# Reading a Tryptophan Loop: Nanobody Variants Against Prp

A tryptophan in a surface loop is a striking thing for a binder to meet: large, flat and aromatic, yet able to hydrogen bond. One such residue marks the site explored here, on the ribosomal processing cysteine protease Prp from Bacillales. The binder is a nanobody, a single antibody domain that makes most of its contacts through three loops, CDR1 to CDR3.

No laboratory measurements enter this story: the structures and the outcomes alike are computed predictions.

Target sequence: MVTVQVTRDTIGQWIRQVSISGHALYDDYGKDIVCAAVSSVSINILNAIETLLDVSLEMEEGEDSIVARVPDMEEPNRAEHVQLLMETLVYSLNAIAKEYPSFVSVRES

Starting nanobody: EVQLVESGGGVVQPGGSLRLSCVASRITVSSNSMAWYRQTPGNQRDWLATIYSFGYIRYADSVKGRFTVSRDNAKNTVYLQMNSLRPEDTALYYCRDNVNGYWGQGTLVTVSS

Predicted starting complex, target first:
Amino acid sequence: MVTVQVTRDTIGQWIRQVSISGHALYDDYGKDIVCAAVSSVSINILNAIETLLDVSLEMEEGEDSIVARVPDMEEPNRAEHVQLLMETLVYSLNAIAKEYPSFVSVRES
Amino acid sequence: EVQLVESGGGVVQPGGSLRLSCVASRITVSSNSMAWYRQTPGNQRDWLATIYSFGYIRYADSVKGRFTVSRDNAKNTVYLQMNSLRPEDTALYYCRDNVNGYWGQGTLVTVSS
């Protein structure tokens, strides 16, 4: 199962971190359309944040995991734009989890 | 100094409706994420809803479908429309500027039979 953990600021409810780990195990490695969907959405939106908004995310990669953290930002407009793309990521992952509930789970904390 | 002033609180029966207002000064509500919270005595403030500057709105599960956030940019005001009110909705309600961290003074909502 793919587990998505969304961490928000306790007071402000801004997305501070998204953690994506595990394997969907929907099909064999290389054929797994659920893993491919999660990876494509995650990689492209995280890259769009960095490329389109000129923001360096704090990224950690493990064997079966990725953690993306939003840095503190001084400019309110750029911070809001990062949140738009982070909310888009979470929205898209929830849509995959709704379609494949036995293979993808999204949790908020 | 930023000021947020909530109003529209009062006493209603279960199933009733109220609309709360949050009037802002020294900030522009259309340019800031604004949020609604509530607090009961002895407890932490609970997040209810956020409206982002780009118009996206999130709701806490406990109020989704019953509460609606909107804003009026000409009046620099954010609203919380509360429908199908329940006794557990009794609380002091606050708005917050989630960019700068300013809180209003709160408006009391009492839901009782």
């Amino acid at each position: 199962m793919v587990t998505v953990q969304v961490t928000r600021d306790t007071i402000g409810q801004w997305i501070r971190q998204v953690s994506i780990s595990g394997h969907a195990l929907y099909d064999d490695y290389g054929k797994d359309i659920v893993c491919a969907a999660v990876s494509s959405v995650s990689i492209n939106i995280l890259n769009a944040i960095e490329t389109l908004l000129d923001v360096s995310l704090e990224m950690e990669e493990g064997e079966d995991s990725i953690v993306a953290r939003v840095p503190d930002m001084e400019e309110p407009n750029r911070a809001e734009h990062v949140q738009l793309l982070m909310e888009t990521l979470v929205y898209s992952l929830n849509a995959i989890a709704k379609e494949y509930p036995s293979f993808v789970s999204v949790r908020e904390s | 100094e930023v000021q947020l002033v909530e109003s529209g609180g009062g006493v209603v029966q279960p199933g009733g409706s109220l609309r709360l207002s949050c009037v802002a000064s020294r900030i522009t509500v259309s340019s800031n994420s604004m949020a609604w919270y509530r607090q009961t005595p002895g407890n932490q403030r609970d997040w209810l809803a956020t409206i982002y500057s780009f118009g996206y709105i999130r709701y806490a599960d406990s109020v989704k479908g019953r509460f609606t956030v909107s804003r009026d940019n000409a009046k620099n005001t954010v609203y919380l429309q509360m429908n199908s009110l329940r006794p557990e909705d009794t609380a002091l309600y606050y708005c917050r500027d989630n960019v700068n961290g300013y809180w209003g003074q709160g408006t009391l909502v009492t839901v009782s039979s």

Residues are numbered sequentially along each chain. The target's tryptophan is Trp14, in a loop running from Thr10. Beside it lies a helical face bearing Glu80, Gln83, Leu84 and Glu87, with Pro76 near one end and the strand residue Arg8 also within reach. In the starting model, CDR2 covers much of the helical face, while CDR3 meets the loop. Each variant below is compared with the running best.

## Phe54Leu

Does the binder's CDR2 position 54 need an aromatic ring, or will a branched aliphatic side chain do?

Result: Phe54Leu is predicted to be damaging, by a plain margin, and the running best stays as it was. Phe54 rests against the target's Gln83 and Leu84. With leucine, the model gives no trustworthy placement, so its new contacts cannot be read. The loss of a flat aromatic surface is a plausible reason.

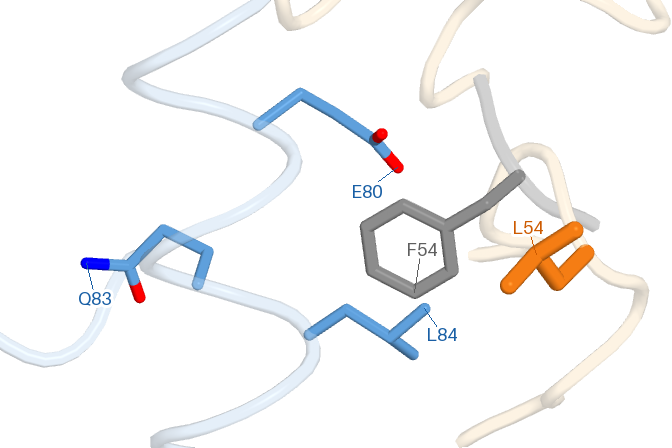
Phe54Leu beside the target's Glu80, Gln83 and Leu84, with the old side chain in gray, the new one in orange and the target's residues in blue. The close-ups each come from a single predicted structure, whose polar contacts are dashed; the discussion ignores those that don't recur across predictions.

## Arg58His

The binder's Arg58, at the end of CDR2, lies near the target's Arg8, a like charge. What happens if histidine replaces it?

Result: Arg58His underperforms the running best in silico by a wide margin and is not carried forward. Arg58 touches Arg8 despite the matching charges. The histidine model is too uncertain to show what replaces that contact. Histidine is shorter, so lost reach may contribute.

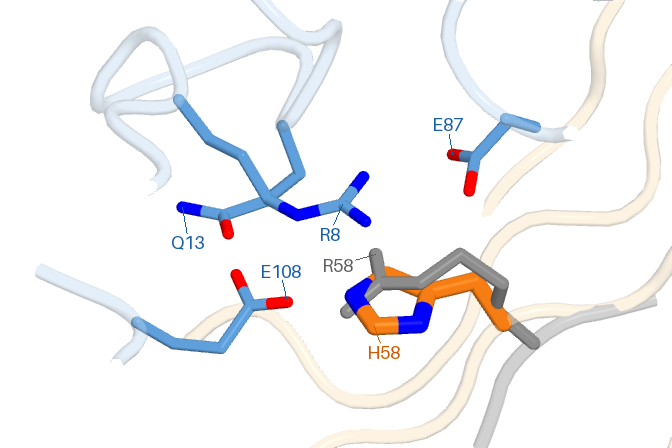
Arg58His with the target's Arg8, Gln13, Glu87 and Glu108.

## Phe54Met

Could methionine, flexible and unbranched, fill the place of the binder's Phe54?

Result: predicted binding is greatly reduced with Phe54Met, so phenylalanine remains. The original ring meets the target's Gln83 and Leu84, but the methionine variant has no reliable modelled interface to compare. Like leucine, methionine is greasy but not aromatic, which again hints that hydrophobicity alone is not enough here.

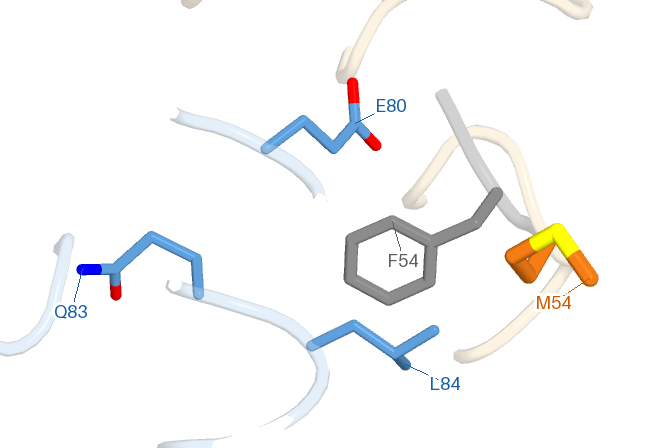
Phe54Met with the target's Glu80, Gln83 and Leu84.

## Tyr52Ala

How much rests on the binder's Tyr52, also in CDR2? Alanine removes nearly all of its side chain.

Result: Tyr52Ala is predicted to destabilize the complex severely, and the running best is unchanged. Tyr52 touches the target's Trp14, Gln83 and Glu87, and hydrogen bonds to Glu87. Alanine is too small to replace that surface and has no hydroxyl, a likely reason for the drop, although the variant's own pose is unclear.

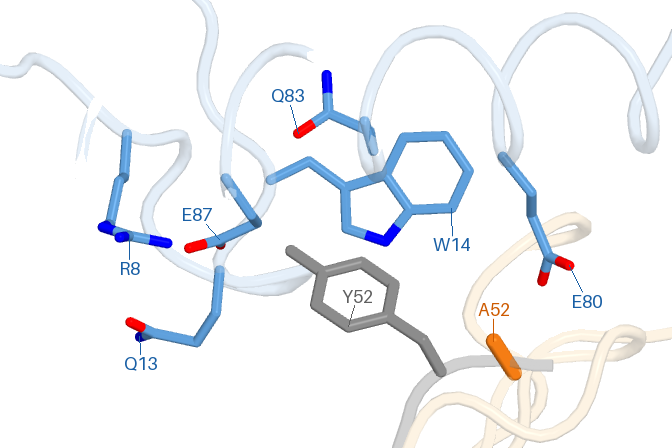
Tyr52Ala with the target's Arg8, Gln13, Trp14, Glu80, Gln83 and Glu87.

## Tyr56Leu

The binder's Tyr56, later in CDR2, sits against the target's Glu87. Does it matter if leucine sits there instead?

Result: predicted binding is essentially unchanged by Tyr56Leu, so the swap is tolerated but not adopted. Leucine keeps the contact with Glu87, while the binder's Asn98 loses its touch on the target's Gly12. Since tyrosine makes no hydrogen bond here in the model, leucine may have little to forfeit.

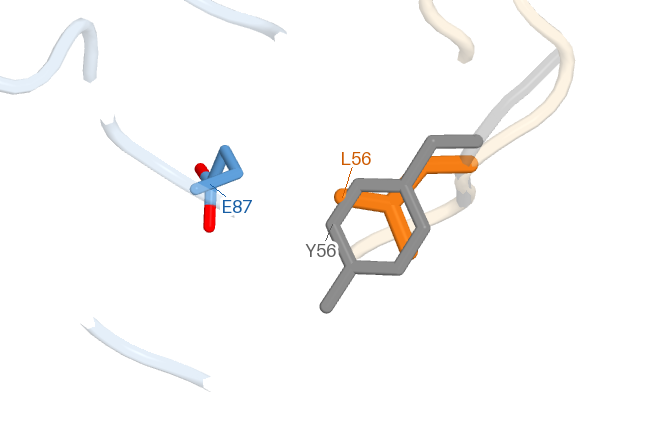
Tyr56Leu facing the target's Glu87.

## Phe54Trp

What if the binder's position 54 keeps its aromatic character but grows larger, from phenylalanine to tryptophan?

Result: Phe54Trp outperforms the running best in silico by a plain margin and takes its place. Tryptophan keeps the contacts with the target's Gln83 and Leu84 and adds Glu87. The binder's Val99 also gains Glu80. There are costs: Tyr52 no longer touches Gln83 or Glu87, and Ser53 loses a backbone hydrogen bond to Glu80. The larger aromatic surface may outweigh them.

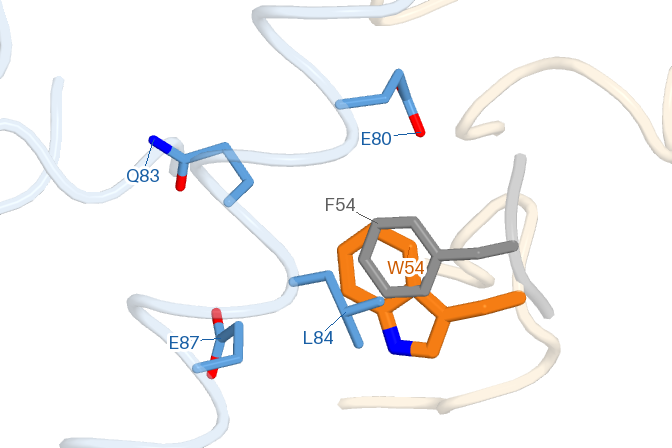
Phe54Trp with the target's Glu80, Gln83, Leu84 and Glu87.

## Asn98Glu

In CDR3, the binder's Asn98 faces the tryptophan loop. Its side chain hydrogen bonds to the backbone of the target's Gly12, and its own backbone bonds to Trp14. How does a negatively charged glutamate fare?

Result: Asn98Glu is predicted to be advantageous, a plain gain, and becomes the running best. The backbone hydrogen bond to Trp14 survives and glutamate touches Gly12, but the side-chain bond to Gly12 goes. Meanwhile, the binder's Tyr37, a framework residue, shifts its hydrogen bond from the backbone of the target's Ile11 to that of Gly12. This is an exchange of contacts, and it does not clearly explain the gain.

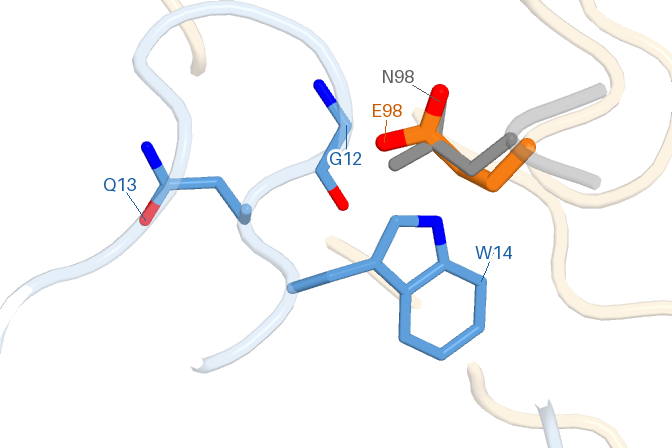
Asn98Glu with the target's Gly12, Gln13 and Trp14.

## Ser53Pro

The binder's Ser53, in CDR2, hydrogen bonds to the target's Glu80. Can proline stand in for it?

Result: Ser53Pro is predicted to be highly damaging, and serine stays. Proline still touches Glu80, but the hydrogen bond disappears, as expected for a side chain with no polar group. Neighbors suffer as well: Tyr52 loses the target's Trp14, and Trp54 loses Gln83.

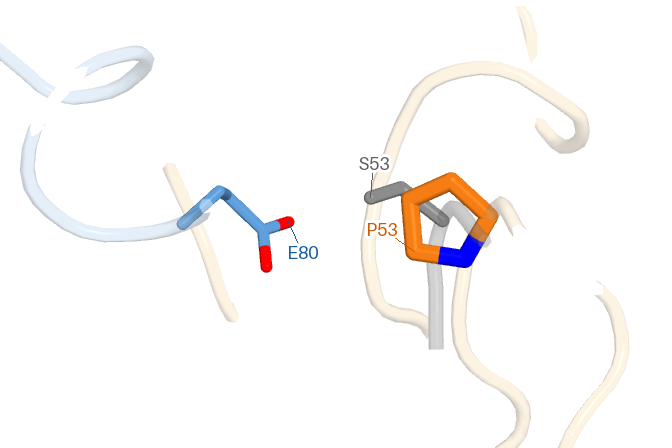
Ser53Pro beside the target's Glu80.

## Arg58Leu

With the binder's Arg58 still close to the target's Arg8, what does an uncharged, greasy leucine do?

Result: Arg58Leu falls far below the running best in predicted binding and is dropped. In the current model, Arg58 touches Arg8 and also hydrogen bonds to the target's Gln13. Leucine is shorter and cannot make that bond, which may explain part of the loss. Its pose is unresolved, but removing the like charge brings no predicted benefit.

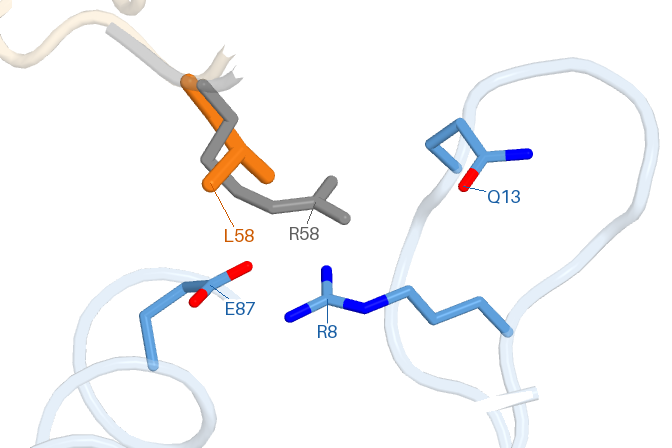
Arg58Leu with the target's Arg8, Gln13 and Glu87.

## Arg96Glu

The binder's Arg96, in CDR3, lies against the target's Ile11. What follows from reversing its charge?

Result: Arg96Glu is predicted to destabilize the complex strongly, so arginine is retained. Glutamate is both shorter and oppositely charged, and either change could matter. With no dependable pose for the variant, the contacts cannot separate the two.

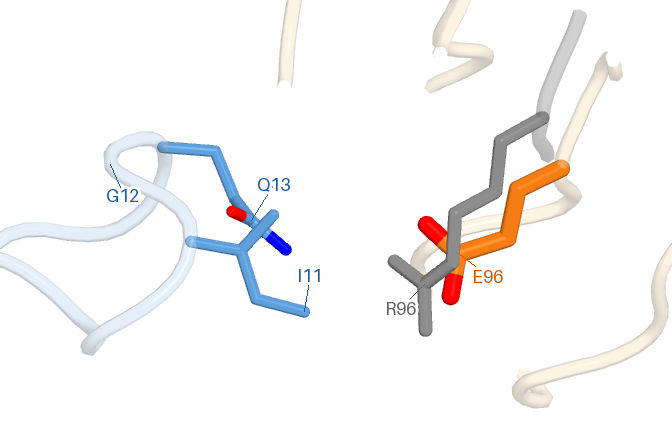
Arg96Glu with the target's Ile11, Gly12 and Gln13.

## Trp54Tyr

Position 54 of the binder now holds tryptophan. Would tyrosine, a smaller aromatic with a hydroxyl, serve as well?

Result: Trp54Tyr underperforms in silico by a large margin, and tryptophan stays. Tyrosine keeps the target's Leu84 but loses Gln83, and the binder's Tyr52 loses Trp14. The smaller surface is a reasonable suspect; being aromatic is evidently not sufficient in the model.

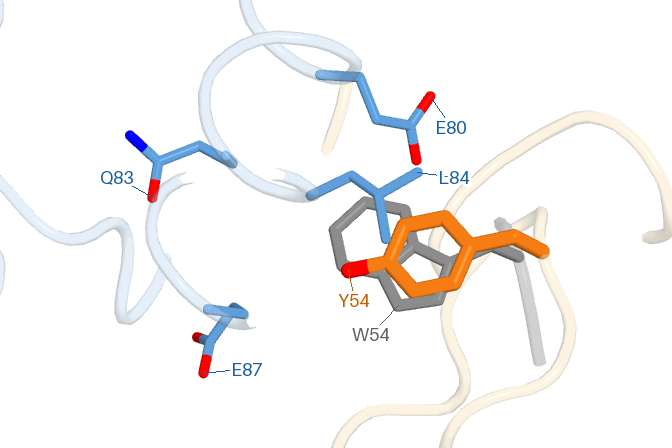
Trp54Tyr with the target's Glu80, Gln83, Leu84 and Glu87.

## Glu98Trp

If the binder's position 98 faces a tryptophan loop, how does a tryptophan of its own behave there?

Result: Glu98Trp greatly reduces predicted binding, leaving glutamate in place. Yet the new side chain touches more of the target: Gly12, Trp14, Ala79 and Glu80. The binder's Ser33 even gains a backbone hydrogen bond to Glu80. What goes is glutamate's charge and its backbone bond to Trp14, while Tyr37's hydrogen bond returns from Gly12 to Ile11. The added contacts plainly do not account for the result.

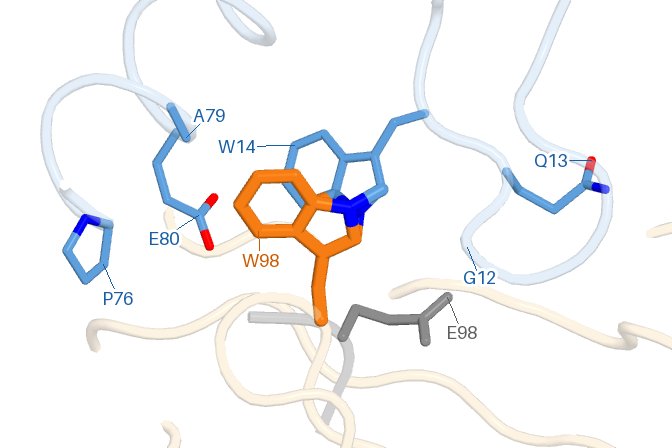
Glu98Trp with the target's Gly12, Gln13, Trp14, Pro76, Ala79 and Glu80.

## Tyr56Gln

In the running best, the binder's Tyr56 makes only marginal contact with the target's Glu87. Can a polar glutamine do something different?

Result: Tyr56Gln is predicted to stabilize the complex, a plain improvement, and is carried forward. Glutamine sits against Glu87 and hydrogen bonds to it, and the binder's Trp54 gains contact with Glu80. A neutral polar partner for an acidic residue is a sensible explanation.

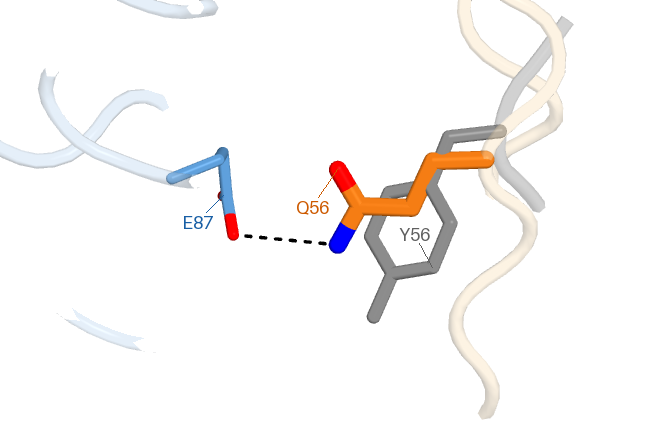
Tyr56Gln facing the target's Glu87.

## Val99Ile

The binder's Val99, in CDR3, touches the target's Pro76. Does one extra carbon, as isoleucine, make a difference?

Result: Val99Ile leaves predicted binding about level, so valine remains. Isoleucine gives up Pro76 and meets Trp14 and Glu80 instead. The two sets of contacts may roughly balance.

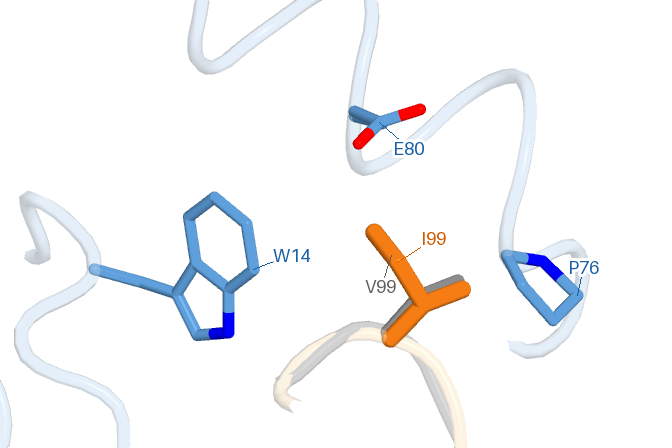
Val99Ile with the target's Trp14, Pro76 and Glu80.

## Ser33Gly

The binder's Ser33, its CDR1 contact, hydrogen bonds to the target's Glu80. Is its side chain needed?

Result: Ser33Gly is predicted to be plainly damaging, and serine is kept. Glycine has no side chain to bond with, though its backbone now hydrogen bonds to Glu80. The binder's Tyr52 and Glu98 both lose contact with Trp14, so the effect may not be purely local.

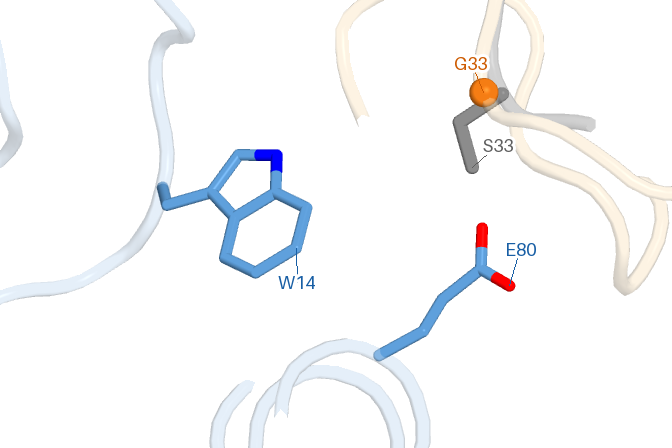
Ser33Gly with the target's Trp14 and Glu80.

## Glu98Ala

What remains if the binder's Glu98 is trimmed to alanine?

Result: Glu98Ala is predicted to weaken binding heavily, and the running best holds. Glutamate touches the target's Gly12 and Trp14 and makes a backbone hydrogen bond to Trp14. Alanine leaves only a trace of contact with Trp14. Tyr37 loses its bond to Gly12, Trp54 loses Glu87 and Val99 loses Pro76. Losing both size and charge may be behind this.

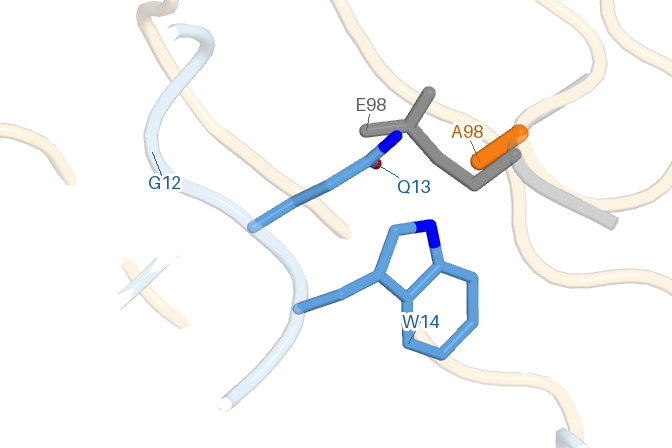
Glu98Ala with the target's Gly12, Gln13 and Trp14.

## The overall best

The best design combines Phe54Trp, Asn98Glu and Tyr56Gln, and its predicted binding is far better than the start's.

Final nanobody: EVQLVESGGGVVQPGGSLRLSCVASRITVSSNSMAWYRQTPGNQRDWLATIYSWGQIRYADSVKGRFTVSRDNAKNTVYLQMNSLRPEDTALYYCRDEVNGYWGQGTLVTVSS

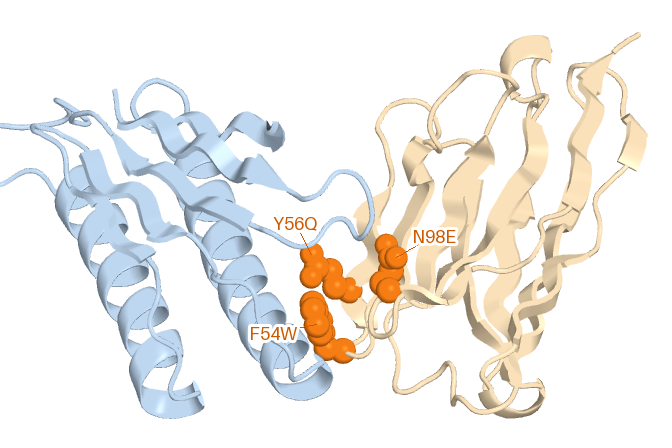
The whole final complex, with the target in pale blue, the binder in pale orange and the side chains that differ from the start as orange spheres.

## What this target wants from a binder

The predictions favor a large aromatic side chain at the binder's position 54, against the target's helical face. Tryptophan leads there; phenylalanine is weaker, and leucine, methionine and tyrosine all fare poorly. Tyr52 also appears important, though only alanine was tried.

Near the acidic residues Glu80 and Glu87, the predictions favor small or neutral polar groups that can hydrogen bond: serine at 33 and 53, glutamine at 56. Position 56 also tolerates leucine or tyrosine, without the same benefit.

Facing the tryptophan loop, position 98 favors glutamate over asparagine, and both tryptophan and alanine are heavily penalized. Arginine is favored at 58, even beside the target's Arg8, and at 96, where only glutamate was tested. Position 99 accepts valine or isoleucine.

What to avoid, on these predictions, is trimming Tyr52 or Glu98, putting proline at 53, or replacing Arg58 with something shorter. Nor should contacts simply be counted: tryptophan at 98 touches more of the target and is still predicted to be much worse.